The target was the ribonuclease VapC from a Chloroflexota bacterium, possibly just one domain of the protein. Its binding site combined a helical stretch bearing nonpolar side chains and arginines with a neighboring hydrophobic pocket. All structures and binding effects described here were predicted by computation, not measured in a laboratory.

Target sequence: MLFVDTGALFALMVRDDANHPDAVRAEAEVRNRGEQVWTIDPVLTELWLLLRREIGVIRSDVLVAGVLDRGVRREALEDQDFTRAWQLGRQWADQNFSLTDRQAFAVLERTRRQRAWSYDNDFAVIRLGPGRDRALDLVR

Starting binder, a minibinder of 71 residues: MSEEDKALIRELAEKYKATGFTDLDKLDEFFDAAEEIYDRYLIEEGDPEAAKEVFEFVDAQIIKLPFFSNN

Modelled complex:
Amino acid sequence: MLFVDTGALFALMVRDDANHPDAVRAEAEVRNRGEQVWTIDPVLTELWLLLRREIGVIRSDVLVAGVLDRGVRREALEDQDFTRAWQLGRQWADQNFSLTDRQAFAVLERTRRQRAWSYDNDFAVIRLGPGRDRALDLVR
Amino acid sequence: MSEEDKALIRELAEKYKATGFTDLDKLDEFFDAAEEIYDRYLIEEGDPEAAKEVFEFVDAQIIKLPFFSNN
Repeated sequence: MLFVDTGALFALMVRDDANHPDAVRAEAEVRNRGEQVWTIDPVLTELWLLLRREIGVIRSDVLVAGVLDRGVRREALEDQDFTRAWQLGRQWADQNFSLTDRQAFAVLERTRRQRAWSYDNDFAVIRLGPGRDRALDLVR
Repeated sequence: MSEEDKALIRELAEKYKATGFTDLDKLDEFFDAAEEIYDRYLIEEGDPEAAKEVFEFVDAQIIKLPFFSNN
């Protein structure tokens, strides 16, 4: 199961984004593999705000709703995920992880999922698990 | 909102649908027109009710994105 972050979805949706050509390629490979794509509500909220600011309110509403209509699954946050996200922020205090990223990391850790689609270096830096030894498997 | 604005949004939505929801240039044309009409009503004409109608009318066109699909 492939986690998708805000930057990957933005790159796919915004043709002028520097990562757009790679995002189009990556989406085609994920589709051909038949891998289930998932995200979390903080990512969708962040994406909606970013698109609204960058490309317009009509486009933002339609694109975010369309992602869900196309079968991107929402993984529900549990109370323990927010607590864990706060702990991750303190454990990685020198990395300045956003609260959105920390919540994604908490859910990835709890679900034992490792596959992620992101252009953010934070996803390359994070190590999950009690020994902080599990790297994410990044789509490139 | 005017019938002329509705006709334009509907026409561009139908042109995009006719590609099987695959042509990003047609999708961009649709969005650009809808955004321009929305901004004109809200900002230039000061008509927030007409601007709200643009959102409702766009939603009624049932646009699908050209990426991702259910497994």

At the start, the binder's second and third helices lay against the target's V57 to L63, and aspartates on the second helix paired with the target's R15 and R59. The binder's C-terminal loop ran past the target's R70 toward the pocket. Each mutant was made from the template, meaning the best design so far, and compared with it.

The first mutant changed F to E at position 68, in the C-terminal loop, and predicted binding was much weaker. The phenylalanine had sat among the target's L9, L12, V37, V72 and W117, also touching E27 and R70. With glutamate, no reliable pose emerged, probably because burying a charge in this nonpolar pocket is costly.

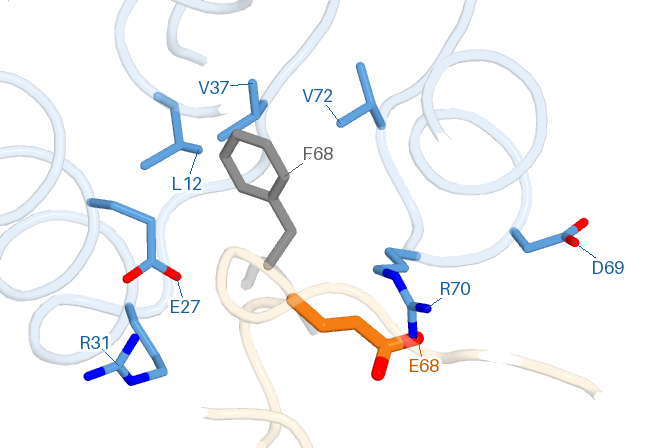
F to E at position 68 near the target's L12, V37 and V72, with the old side chain gray, the new one orange and target residues blue. In every panel, a dashed line is a polar contact in that particular model; the text follows the consensus of the predictions, so the two can differ.

Next door, R replaced F at position 67, and predicted affinity was lower. The ring had rested on the target's L12, M13 and E27, whereas the mutant could not be placed with confidence. Arginine was presumably too polar to cover the leucine and methionine.

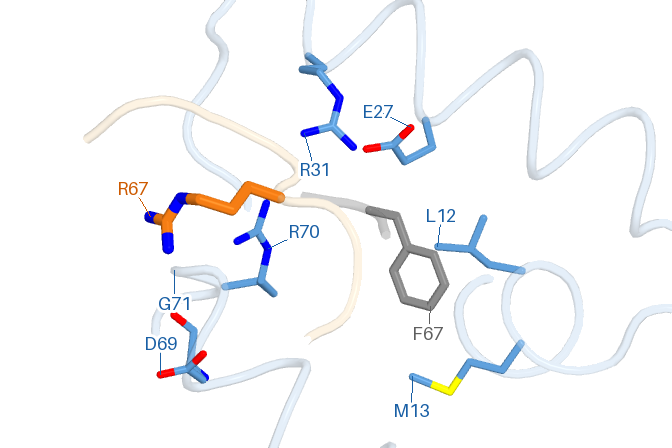
F to R at position 67, laid onto the template's pose, with the target's L12, M13 and E27.

Changing D to G at position 28, in the second helix, was computed to be unfavorable. The aspartate had formed salt bridges with the target's R15 and R59, while glycine only grazed R59. Binder Y38 also lost the target's V57, and binder F67 lost M13. The missing charge was the likely cause, although glycine can also loosen a helix.

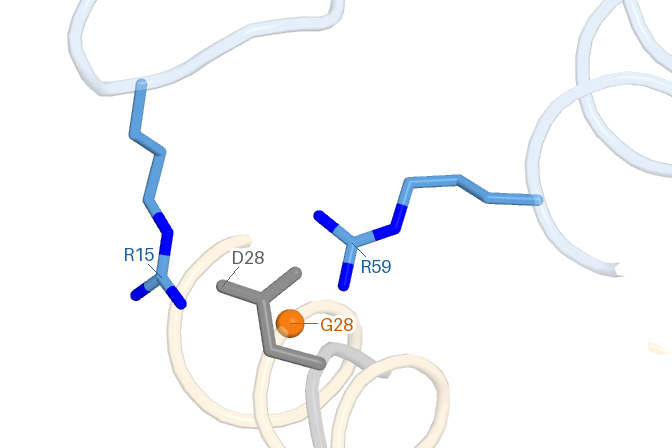
D to G at position 28, with the target's R15 and R59.

With E changed to F at position 35, in the same helix, the modelled interface deteriorated sharply. The glutamate had hydrogen-bonded to the backbone of the target's V57, I58 and R59, at the start of a helix, where exposed amides suit a negative group. Phenylalanine cannot supply those bonds, which may explain why no dependable pose was found.

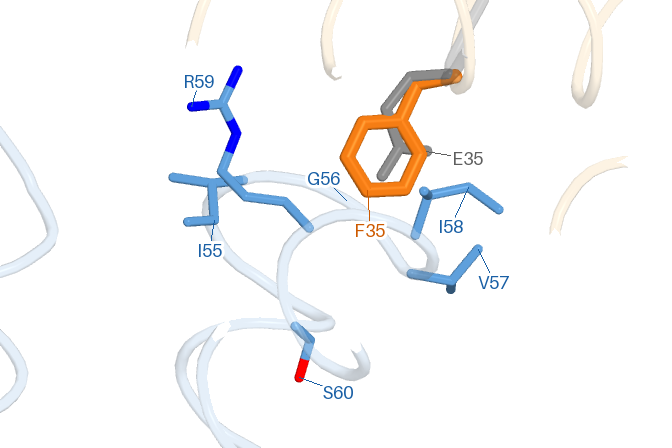
E to F at position 35, laid onto the template's pose, with the target's G56 to R59.

The change of L to I at position 65, in the loop, gave stronger predicted binding. Isoleucine kept leucine's packing on the target's L63, G66 and V67 and its backbone hydrogen bond to R70, and added packing on R70. Binder K64 also came to rest on that arginine, though binder F67 lost its backbone bond to it. Branching close to the backbone seemed to suit this surface. This mutant became the template.

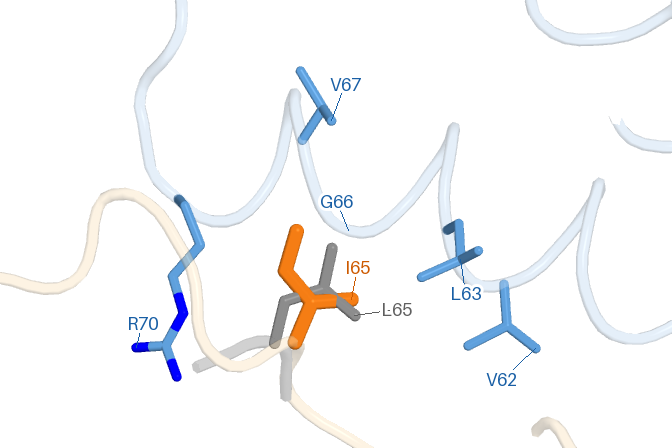
L to I at position 65, with the target's L63, G66, V67 and R70.

When F was changed to M at position 68, predicted affinity fell. Methionine still reached the target's L12, V37, V72 and W117, but no longer packed on L9, E27 or R70. A slim, flexible chain apparently filled the pocket less well than a broad ring.

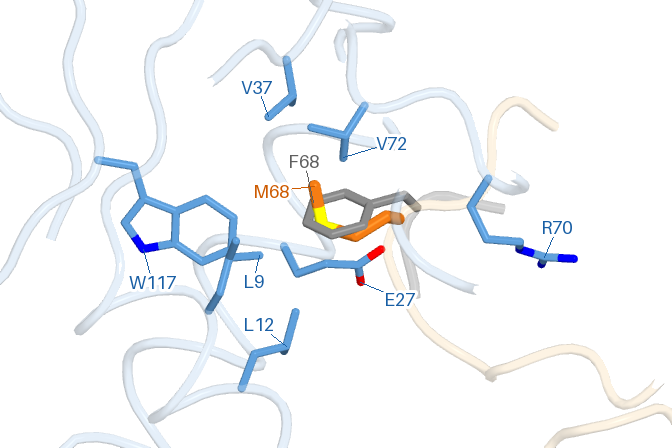
F to M at position 68, with the target's L9, L12, V37, V72 and W117.

E to Q at position 35 was computed to be unfavorable. Glutamine retained hydrogen bonds to the backbone of the target's V57 and I58, but lost the bond to R59 and the packing on V57. Since it resembles glutamate in size, the result suggested that the charge mattered.

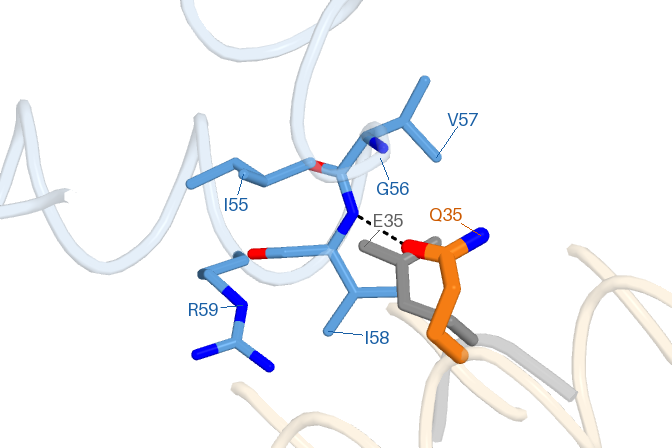
E to Q at position 35, with the target's V57, I58 and R59.

A mutant with D changed to S at position 32, in the second helix, had weaker predicted binding. The salt bridge to the target's R59 gave way to a marginal contact, as might be expected of a short, neutral side chain. A backbone hydrogen bond between binder D28 and R59, present in this template, also disappeared.

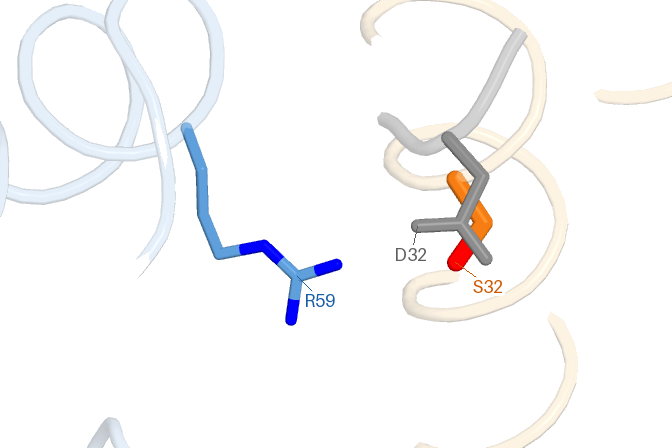
D to S at position 32, with the target's R59.

The modelled interface also deteriorated with D to W at position 32. Despite its size, tryptophan hardly met the target's R59, and the same bond from binder D28 was lost. With small and large neutral residues both falling short, the position appeared to need its negative charge.

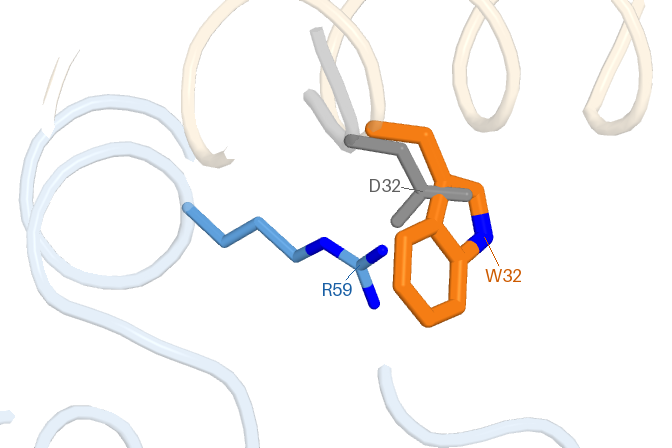
D to W at position 32, with the target's R59.

At position 31, also in the second helix, F was changed to L, and predicted affinity was higher. Leucine kept contact with the target's R59 and V62 but not L63. Binder F67 regained its backbone bond to the target's R70, while binder D28 lost its backbone bond to R59. The smaller side chain may have let the binder settle better, but the contacts gave no clear explanation. The change was carried forward.

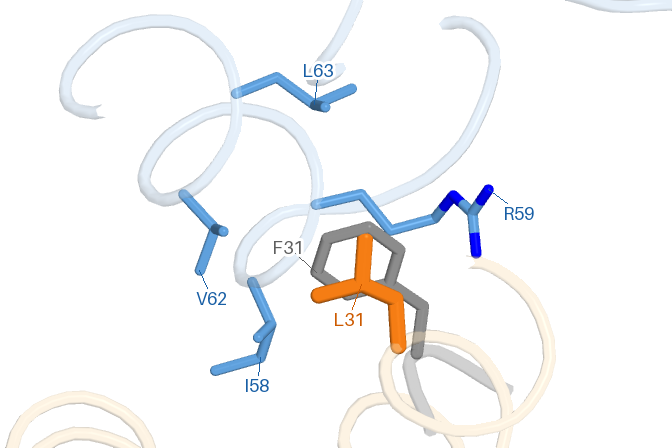
F to L at position 31, with the target's R59, V62 and L63.

N to Q at position 70, near the binder's end, was computed to be strongly unfavorable. Asparagine had packed against the target's R31 and hydrogen-bonded to its backbone, whereas glutamine found no stable partner. Binder I63 lost the target's V62, and binder F67 its bond to the target's R70, suggesting that the extra methylene unsettled the loop.

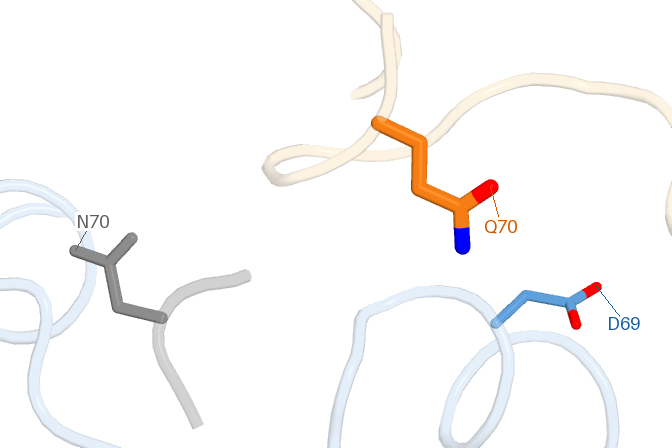
N to Q at position 70, with the old binder laid onto the new pose and the target's D69 drawn.

The next mutant combined L to R at position 31 with F to Q at position 67, and predicted binding was far weaker. No trustworthy pose remained. Both changes put polar groups where nonpolar ones had packed, the first by the target's R59 and V62, the second by its L12 and M13. Repulsion from R59 was also plausible, but the effects could not be separated.

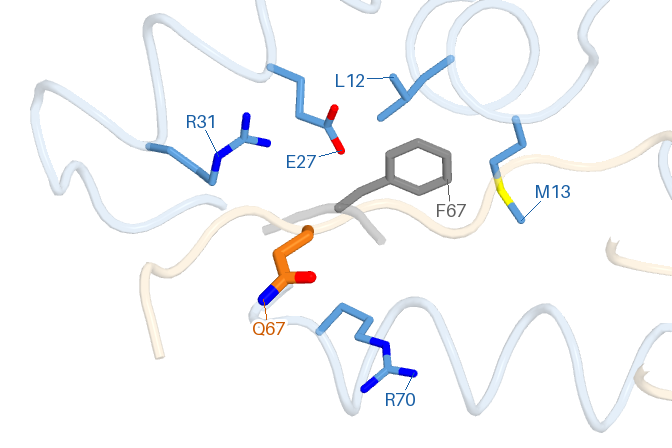
F to Q at position 67, with the target's L12, M13 and E27.

After I was changed to M at position 65, the modelled interface deteriorated greatly. Methionine held on to the target's L63 and G66 and the backbone bond to R70, but no longer packed on V67 or R70. Binder F67 and F68 also lost contacts with that arginine. An unbranched chain probably braced the loop less well than either isoleucine or leucine.

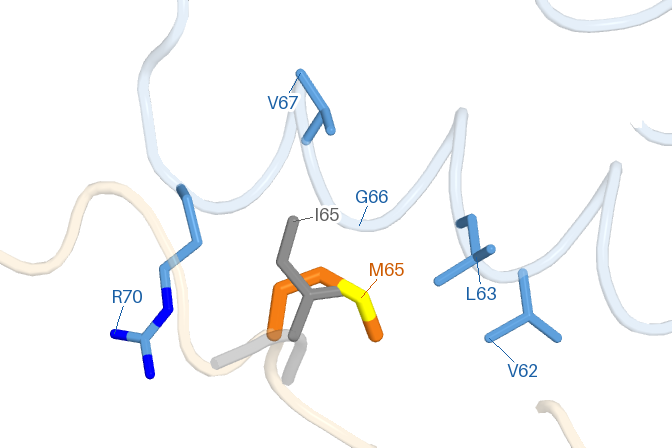
I to M at position 65, with the target's L63, G66, V67 and R70.

E to D at position 35, together with K to R at position 64, was computed to be favorable. Aspartate preserved the hydrogen bonds to the backbone of the target's V57, I58 and R59, though not the packing on V57. In the loop, arginine kept lysine's salt bridge to the target's D69 and added a hydrogen bond to that residue's backbone, despite lying near the like charge of R70. Binder L31 reached the target's L63, binder A34 met I58, and binder D28 recovered its backbone bond to R59. Neither change was tested alone, so neither could take the credit, and both entered the template.

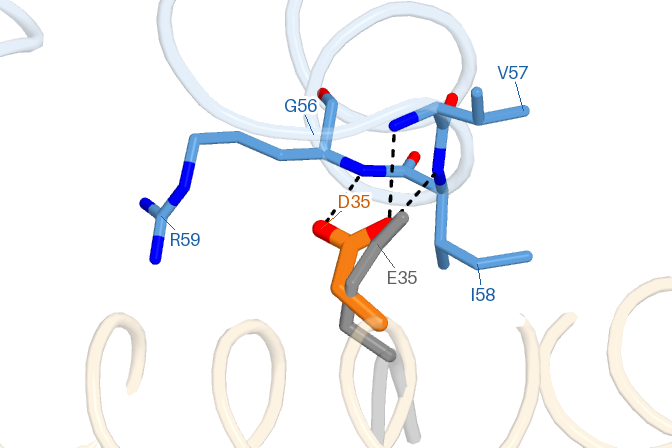
E to D at position 35, with the target's G56 to R59.

Changing N to Y at position 71, the binder's last residue, lowered predicted affinity. Asparagine had hydrogen-bonded to the backbone of the target's V37 and G71. Tyrosine instead packed on V37 and bonded to the backbone of the target's E35, which apparently did not make up for the loss.

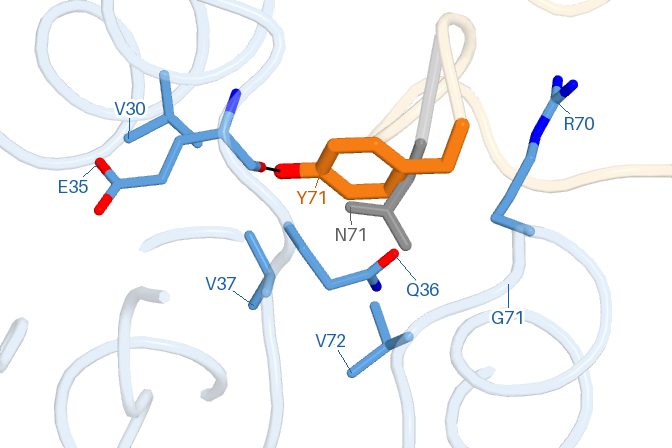
N to Y at position 71, with the target's E35, V37 and G71.

With A changed to L at position 34, in the second helix, predicted binding was much weaker. Leucine touched the target's I58 as alanine had, but neighboring binder D35 lost its packing on G56 and I58 and its hydrogen bond to the V57 backbone. The added bulk likely pushed the helix away.

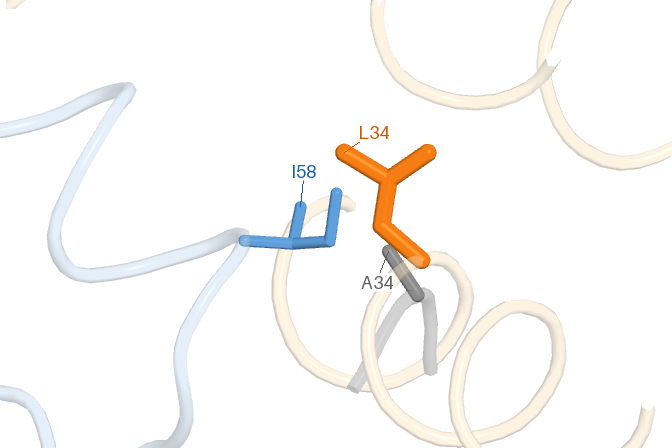
A to L at position 34, with the target's I58.

The best design overall carried F to L at position 31, E to D at position 35, K to R at position 64 and L to I at position 65. Its interface was modelled with confidence, and its predicted binding was far stronger than the starting binder's.

Final binder: MSEEDKALIRELAEKYKATGFTDLDKLDEFLDAADEIYDRYLIEEGDPEAAKEVFEFVDAQIIRIPFFSNN

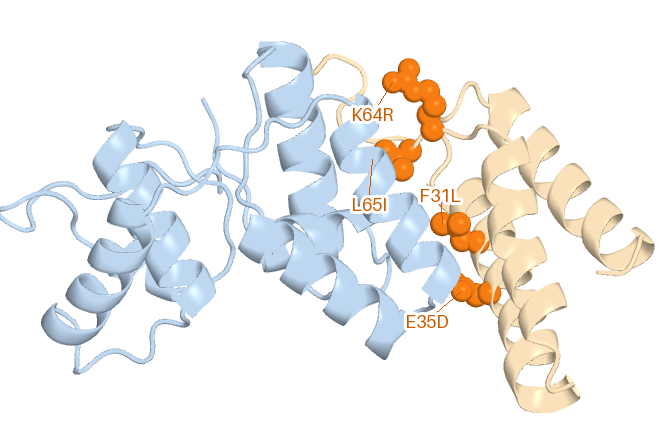
The whole final complex, with the target pale blue, the binder pale orange and side chains that differ from the start as orange spheres.

For this target, the predictions favored a binder with an acidic helix face and a hydrophobic loop. On the helix, they favored aspartates at positions 28 and 32 facing the target's arginines, and a carboxylate at 35 to meet the backbone of the target's V57 to R59. Leucine suited position 31, and a small residue suited 34. In the loop, they favored isoleucine at 65, phenylalanines at 67 and 68 for the target's nonpolar patch and pocket, and asparagines at 70 and 71. Arginine at 64 was supported only in combination with aspartate at 35. The predictions argued against neutralizing those acids, putting charge at 67 or 68, using methionine at 65 or 68, and adding bulk at 34, 70 or 71.